Interviewer: The target is a DUF4352 domain-containing protein from Lactobacillus: MKRKVWLAAAIVLCVLAGLRYWQVNANPVCRGVDKEIFVKKGQEVHAPGIDFKILSAKMVKGKENVYLTVKVDLKDRGYYADGKHGIIAAVSNMYFNMPYSISNHSDLYVVDGNGHKVAIGYLTSKTPQPLTLKFDNVRSWYDTENTPARFSFLVGDGNGYKKYSILLE

The starting design is a 65-residue minibinder: QELFDRLAAFHIPVYSAVAEKDGDGYLIIAVGRDQDDNRRAVFYILARLSGNRVQMRILRKERLD

The two are predicted to dock like this:
């Protein structure tokens, strides 16, 4: 019992120390998003280490979930972020993004010449394009926020992220 | 935990955070700067993890200034 009280006190002290640290560093180096850039469907984007084009982004509202399907072309030019290289690094930072919630992809595949899904167990610069990504998020969260949701790709550039977003309807 | 890096999607540079397991996921208490209004705040964030799936929601934001 006393150990749980001391553990709770330690947690509170850690939070207070974090607040003090932040206060002392009134001019911190920004580690978040340097810039949010809105892009259009079909627009070719030349980002650090990777070029991309969002071919489609379609949102469908279900009873318990909201679903998003995105088709994207990626051209890896030596992209590196978060300890990962190439297309794997890129898709790991793509989100169904709302002001107060995010979800990463639940499915990722390409469609072959016969119209069949091919799951991507190995992502390389030679992976057939376009990629299809599927996302979902909680319907009640979407209904609560009801602001323009977006598909967002956070492109790492060593010190932070450039966030490229397309607004969803 | 790697979850903290994903907070960039909310435009929150994180200066301090703790995470406590809460059922199927985590409750994250983070101190950061809300880049949208440039105010310091404490963020209470629910994270749900399932395999490689991550879903996060800001439950509450309390301003510090």
């Amino acid at each position: 019992m006393k150990r749980k009280v001391w553990l709770a006190a330690a947690i509170v002290l850690c939070v207070l120390a974090g607040l003090r640290y932040w206060q002392v560093n009134a001019n911190p180096v920004c580690r978040g998003v340097d810039k949010e850039i809105f892009v259009k469907k079909g627009q070719e984007v030349h980002a650090p280490g990777i070029d991309f084009k969002i071919l489609s982004a379609k949102m469908v509202k279900g009873k318990e979930n909201v679903y998003l399907t995105v088709k994207v072309d990626l051209k890896d030019r030596g992209y590196y972020a978060d300890g990962k290289h190439g297309i794997i690094a890129a898709v790991s930072n793509m989100y169904f993004n709302m002001p107060y919630s995010i979800s990463n992809h639940s499915d990722l595949y390409v469609v072959d010449g016969n119209g069949h899904k091919v799951a991507i167990g190995y992502l390389t610069s030679k992976t057939p394009q376009p990629l299809t990504l599927k996302f979902d998020n909680v319907r009640s969260w979407y209904d609560t926020e009801n602001t323009p949701a977006r598909f967002s790709f956070l492109v790492g550039d060593g010190n932070g992220y450039k966030k490229y977003s397309i607004l969803l309807e | 935990q790697e979850l903290f890096d994903r907070l960039a999607a909310f435009h929150i540079p994180v200066y301090s955070a703790v995470a406590e397991k809460d059922g199927d996921g985590y409750l994250i208490i983070a101190v950061g700067r809300d880049q949208d209004d440039n105010r310091r705040a404490v963020f209470y964030i629910l994270a749900r993890l399932s395999g490689n799936r991550v879903q996060m929601r800001i439950l509450r934001k309390e301003r510090l200034d």

Where do they meet?

Designer: The binder's first helix lies against target Tyr95, Ile102 and Tyr161, and its fourth strand pairs with the target backbone from Tyr100 to Asn104. Other strands reach target Trp22. Every structure and change in binding here is a prediction, with no measurement behind it.

Interviewer: Summarise what D5R with R53H does to binding.

Designer: Greatly enhanced binding is predicted, and this mutant becomes the baseline. In the helix, Asp5 has no steady partner, whereas Arg5 touches target Asp82 and hydrogen-bonds to Ser92 and Asn93. On the fourth strand, His53 gives up a salt bridge to target Asp136 but bonds to the Asn104 backbone. Positive charge plausibly suits Asp82, despite target Lys84 nearby, though neither edit is isolated.

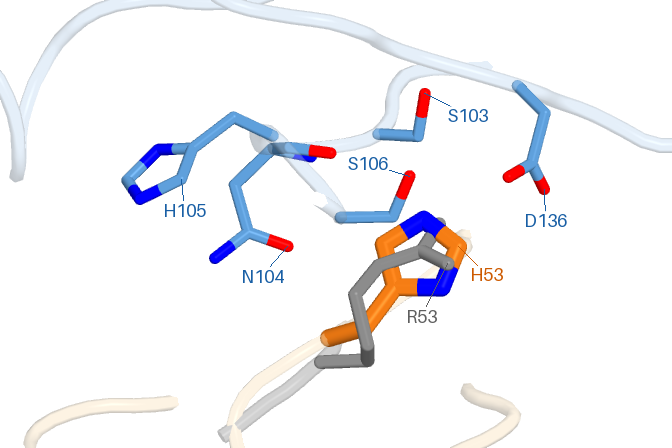
R53H beside target Ser103, Asn104, Ser106 and Asp136, with the old side chain gray, the new orange and the target blue. Only one of the repeated predictions is pictured each time, with dashes for its possible hydrogen bonds; the description keeps to bonds found in a majority of the models.

Interviewer: Is R5E with M56F an upgrade?

Designer: No, a large predicted downgrade. Glu5 loses the arginine's contacts, perhaps repelled by target Asp82. On the fourth strand, Phe56 keeps its backbone bond to target Ile102 but stops nestling against it, and the binder shifts.

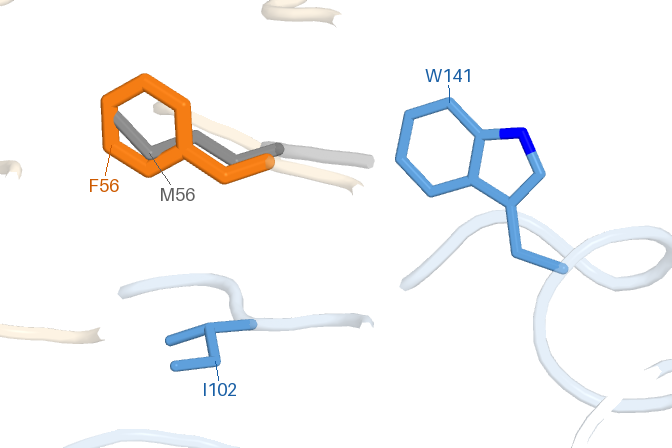
M56F with target Ile102 and Trp141.

Interviewer: In what direction, if any, would Q1S with A19V move binding?

Designer: Upward, as modelled, so both edits join the baseline. Neither the chain's tip nor position 19 in the first strand steadily touches the target, before or after. Elsewhere, binder Arg5 gains a salt bridge to target Asp82, and binder Ser16 bonds to target Gly18, so the effect may be indirect.

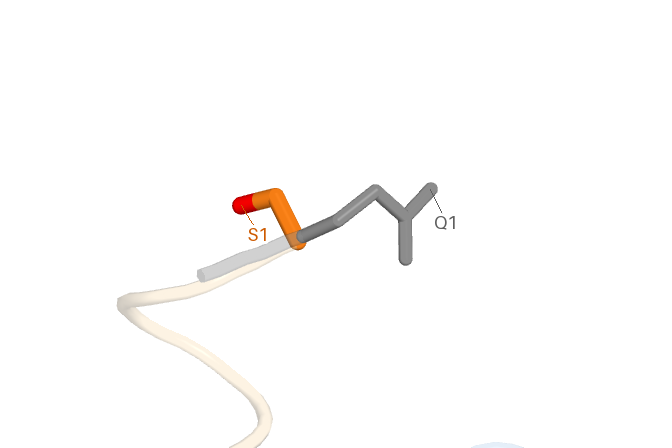
Q1S, with no target residue close enough to draw.

Interviewer: True or false: R33W with R57K weakens binding.

Designer: True, it is predicted to become much weaker. On the second strand, Trp33 loses the arginine's contact with target Trp22, while Lys57 on the fourth still meets target Trp141. Arginine often lies well against aromatic rings, which may be what position 33 now lacks.

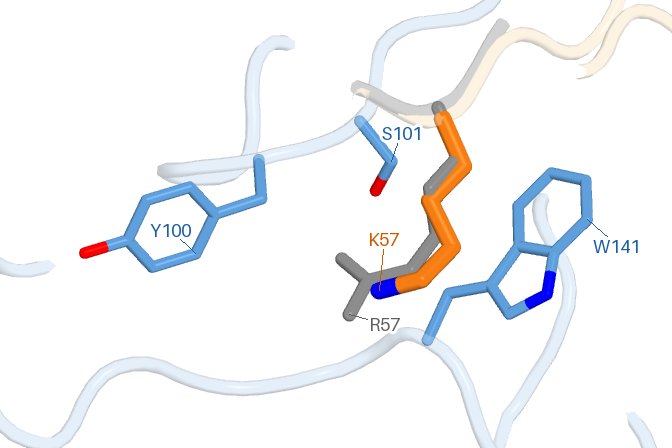
R57K with target Tyr100, Ser101 and Trp141.

Interviewer: Sum up the effect of R6H with R57K.

Designer: Essentially unaltered predicted binding, so the baseline stays. In the helix, His6 loses a bond to target Ser92 but still touches and hydrogen-bonds to Tyr95. Lys57 keeps target Trp141 and seems tolerated, pointing to R33W as the previous mutant's likelier problem.

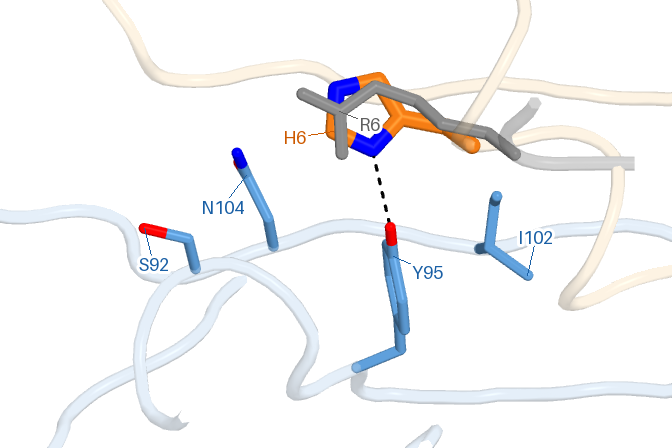
R6H with target Ser92, Tyr95, Ile102 and Asn104.

Interviewer: Is F10L with N52T an upgrade?

Designer: No, a computed downgrade. Phe10 in the helix spans target Tyr100, Ser101 and Ile102, while leucine reaches only Ile102. Loop residue 52 keeps its backbone bond to target Asn104, so I suspect the missing ring.

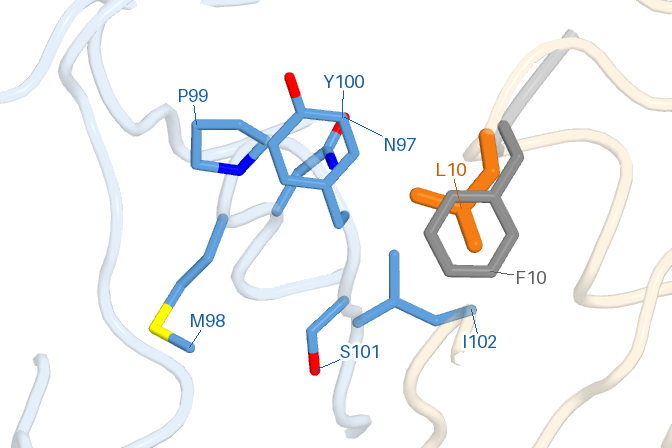
F10L beside target Asn97 through Ile102.

Interviewer: Which way, if any, would F10L with P13A move binding?

Designer: Downward, by prediction. Here Leu10 keeps the phenylalanine's partners, while loop residue Ala13 retains target Pro28 but loses Gly32. Both F10L mutants decline, suggesting that leucine fits less well even when it reaches the same residues.

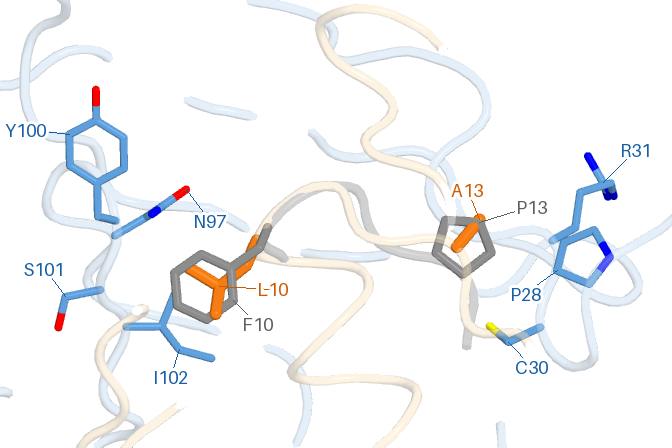
F10L and P13A with target Pro28, Cys30, Tyr100 and Ile102.

Interviewer: True or false: E20V with M56F makes a weaker binder.

Designer: True, far weaker in the model. On the first strand, Val20 loses the glutamate's contact with target Leu7. Phe56 keeps target Ile102 and adds a backbone bond to Ser101, so local contacts hardly explain the size of the drop. A rigid ring may fit less easily than flexible methionine.

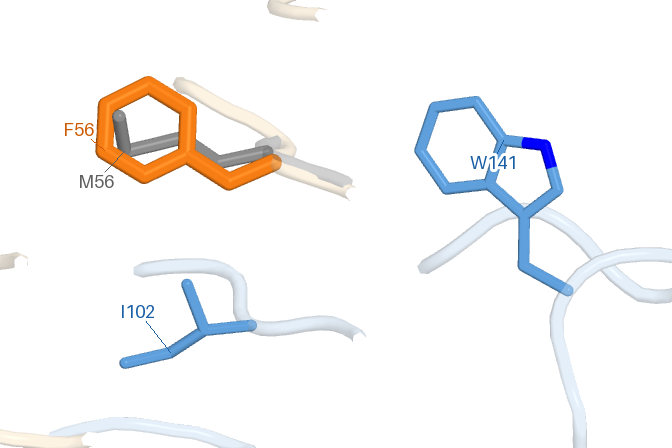
M56F near target Ile102 and Trp141.

Interviewer: Summarise the consequence of R5H with R6E.

Designer: Sharply reduced binding is expected. His5 hydrogen-bonds to target Asn93 and Tyr95 but lacks the Asp82 salt bridge. Glu6 still touches target Tyr95, without the arginine's hydrogen bonds. Stripping positive charge from this helix probably costs more than the new contacts repay.

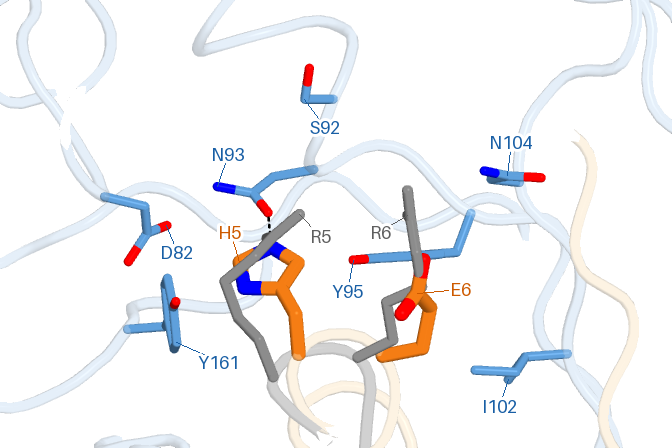
R5H and R6E with target Asp82, Ser92, Asn93 and Tyr95.

Interviewer: Is V14I with I29V an upgrade?

Designer: No, more of a predicted sidegrade, and it isn't kept. On the first strand, Ile14 preserves backbone pairing with target Val29 and Cys30. On the second, binder Val29 still meets target Ile11. Either branched side chain appears to serve.

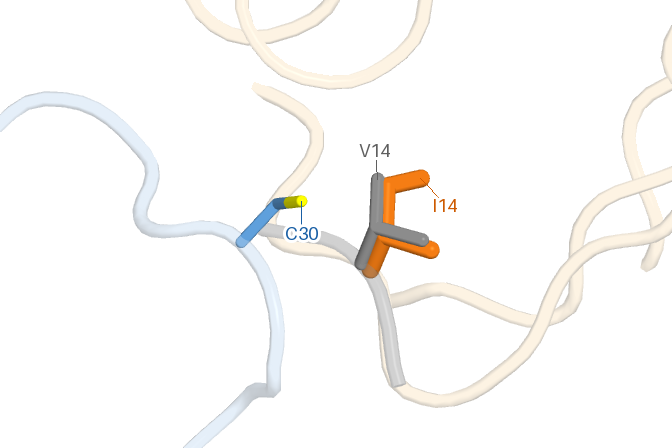
V14I with target Cys30.

Interviewer: Where, if anywhere, would R6L with E20G move binding?

Designer: Steeply downward, as computed. Leu6 rests against target Tyr95 and Ile102, but its side chain cannot hydrogen-bond as arginine and histidine do. Gly20 loses target Leu7 and may loosen its own strand. Either could be responsible.

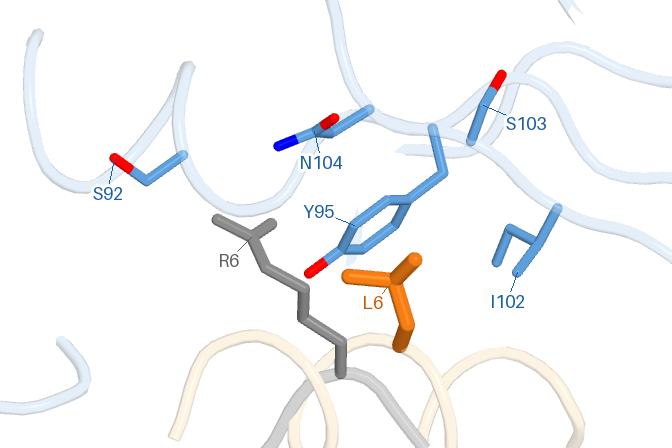
R6L with target Ser92, Tyr95 and Ile102.

Interviewer: True or false: S16L with I58V weakens binding.

Designer: True, predicted binding becomes much weaker. Ser16, on the first strand, hydrogen-bonds to the backbone of target Cys14 and Gly18, whereas leucine offers only nonpolar contact with Val15 and Gly18. Val58 keeps the fourth strand paired with target Tyr100, making the lost hydroxyl my main suspect.

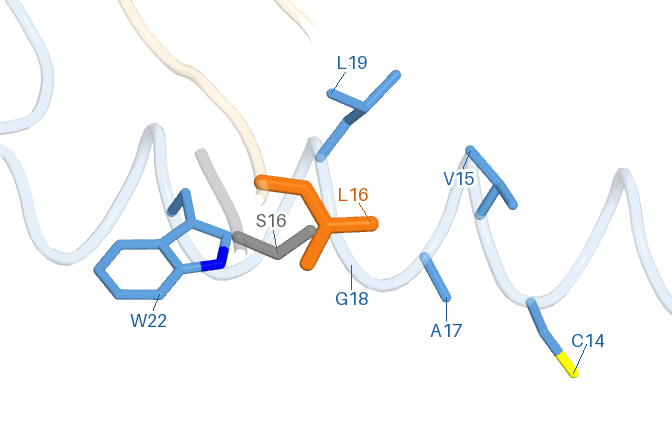
S16L with target Cys14, Val15 and Gly18.

Interviewer: Sum up A9W with R40M.

Designer: Greatly reduced binding, in the model. The helix's Ala9 tucks among target Tyr95, Ile102 and Leu154. Tryptophan reaches toward target Ser103 and Asn104, losing Leu154 and the backbone bond to Lys163, and is probably too bulky. However, position 40 on the third strand also moves from target Trp22 to Tyr21.

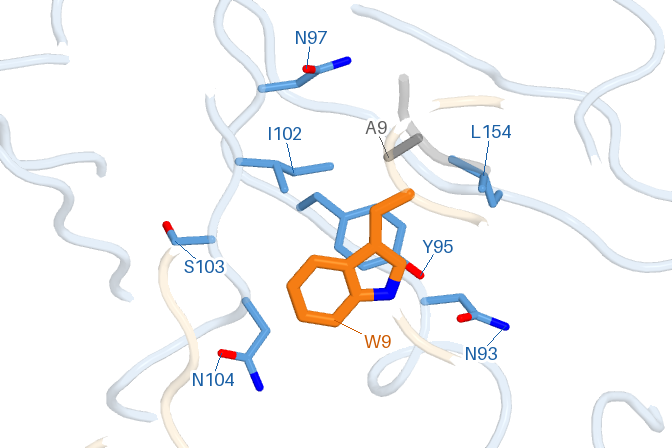
A9W with target Tyr95, Ile102, Asn104 and Leu154.

Interviewer: Is S16A with R33A an upgrade?

Designer: No, a large modelled downgrade. Ala16 loses the serine's hydrogen bonds and only grazes target Val15, Ala33 loses target Trp22, and the binder shifts position. This fits the earlier losses at both positions without separating them.

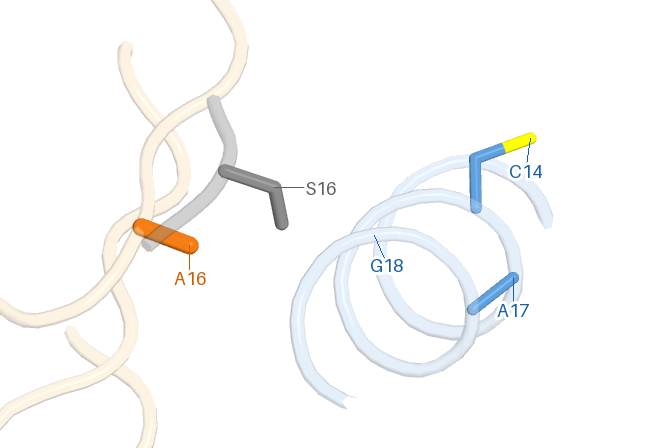
S16A with target Cys14, Ala17 and Gly18.

Interviewer: In what direction, if any, would P13Y with Y44A move binding?

Designer: No direction; predicted binding roughly stays put, and the baseline stands. Tyr13 trades target Pro28 and Gly32 for Cys30 and Arg31, bonding to the Cys30 backbone, perhaps an even exchange. The third strand's Tyr44 only brushes target Ile11, so alanine forfeits little.

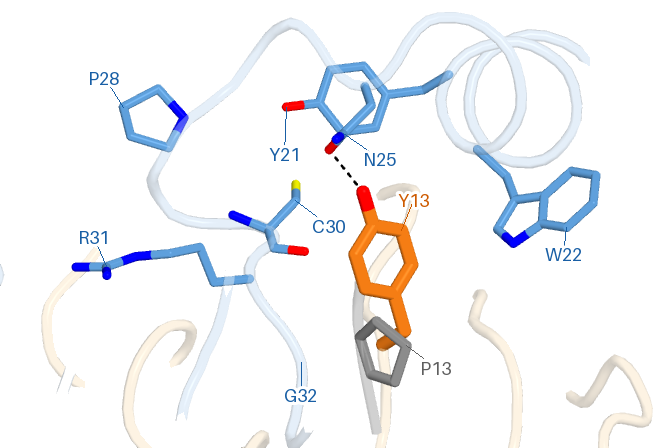
P13Y with target Pro28, Cys30, Arg31 and Gly32.

Interviewer: True or false: F10H with K21R makes a weaker binder.

Designer: True, it is expected to be far weaker. His10 gains hydrogen bonds to target Asn97, Met98 and Ser101 but loses Tyr100. Position 21 gives up only a glancing contact with target Arg3. I infer that polar bonds replace phenylalanine's hydrophobic surface poorly.

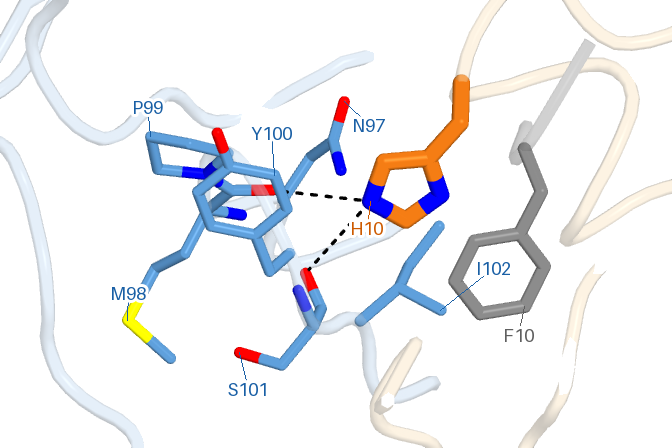
F10H beside target Asn97 through Ile102.

Interviewer: Summarise the effect of R5D with M56F.

Designer: Much reduced predicted binding. Asp5 loses target Asp82 and Asn93, Phe56 keeps only its backbone bond to target Ile102, and the binder sits differently. This echoes R5E, but both mutants carry M56F, so charge alone cannot be blamed.

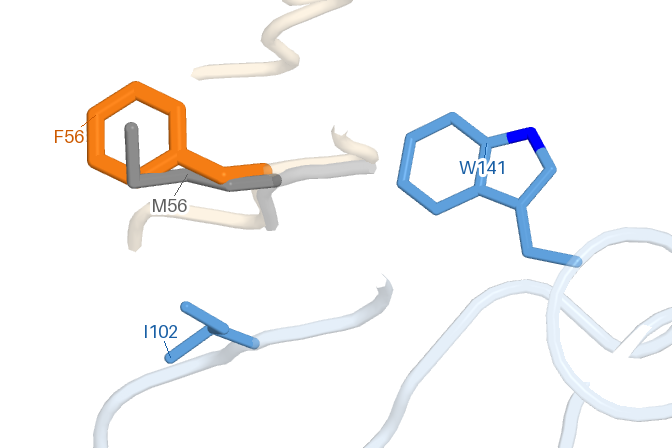
M56F alongside target Ile102 and Trp141.

Interviewer: Is E20V with R40S an upgrade?

Designer: No, a predicted downgrade. Val20 loses target Leu7, and Ser40 loses target Trp22. Both replacements may simply be too short to reach.

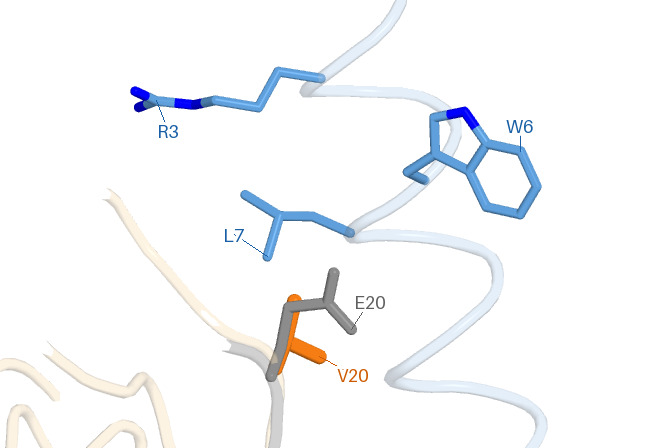
E20V with target Arg3, Trp6 and Leu7.

Interviewer: Which design comes out best?

Designer: The one carrying Q1S, D5R, A19V and R53H, predicted to bind far better than the start, with a confidently modelled interface: SELFRRLAAFHIPVYSAVVEKDGDGYLIIAVGRDQDDNRRAVFYILARLSGNHVQMRILRKERLD

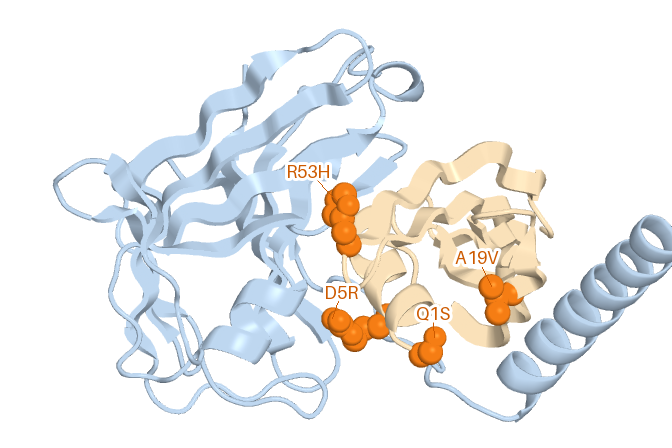
The final complex, with the target pale blue, the binder pale orange and the side chains changed from the start as orange spheres.

Interviewer: What does this target want from a binder?

Designer: The predictions favor a helix with Arg5 facing target Asp82, a hydrogen-bond donor at 6 for target Tyr95, a small Ala9, and a hydrophobic aromatic Phe10. They favor backbone pairing, from binder 14 to target Val29 and Cys30, and from binder 54, 56 and 58 to target Asn104, Ile102 and Tyr100. Across the sheet, they prefer Ser16's small hydroxyl, flexible Met56, Glu20 reaching target Leu7, and arginines at 33 and 40 against target Trp22. Positions 13, 14, 29, 44 and 57 seem to allow some variation.

They disfavor acids at 5 or 6, bulk at 9 or 56, leucine or histidine at 10, and nonpolar replacements at 16. Because the edits come in pairs, each single-position preference remains an inference.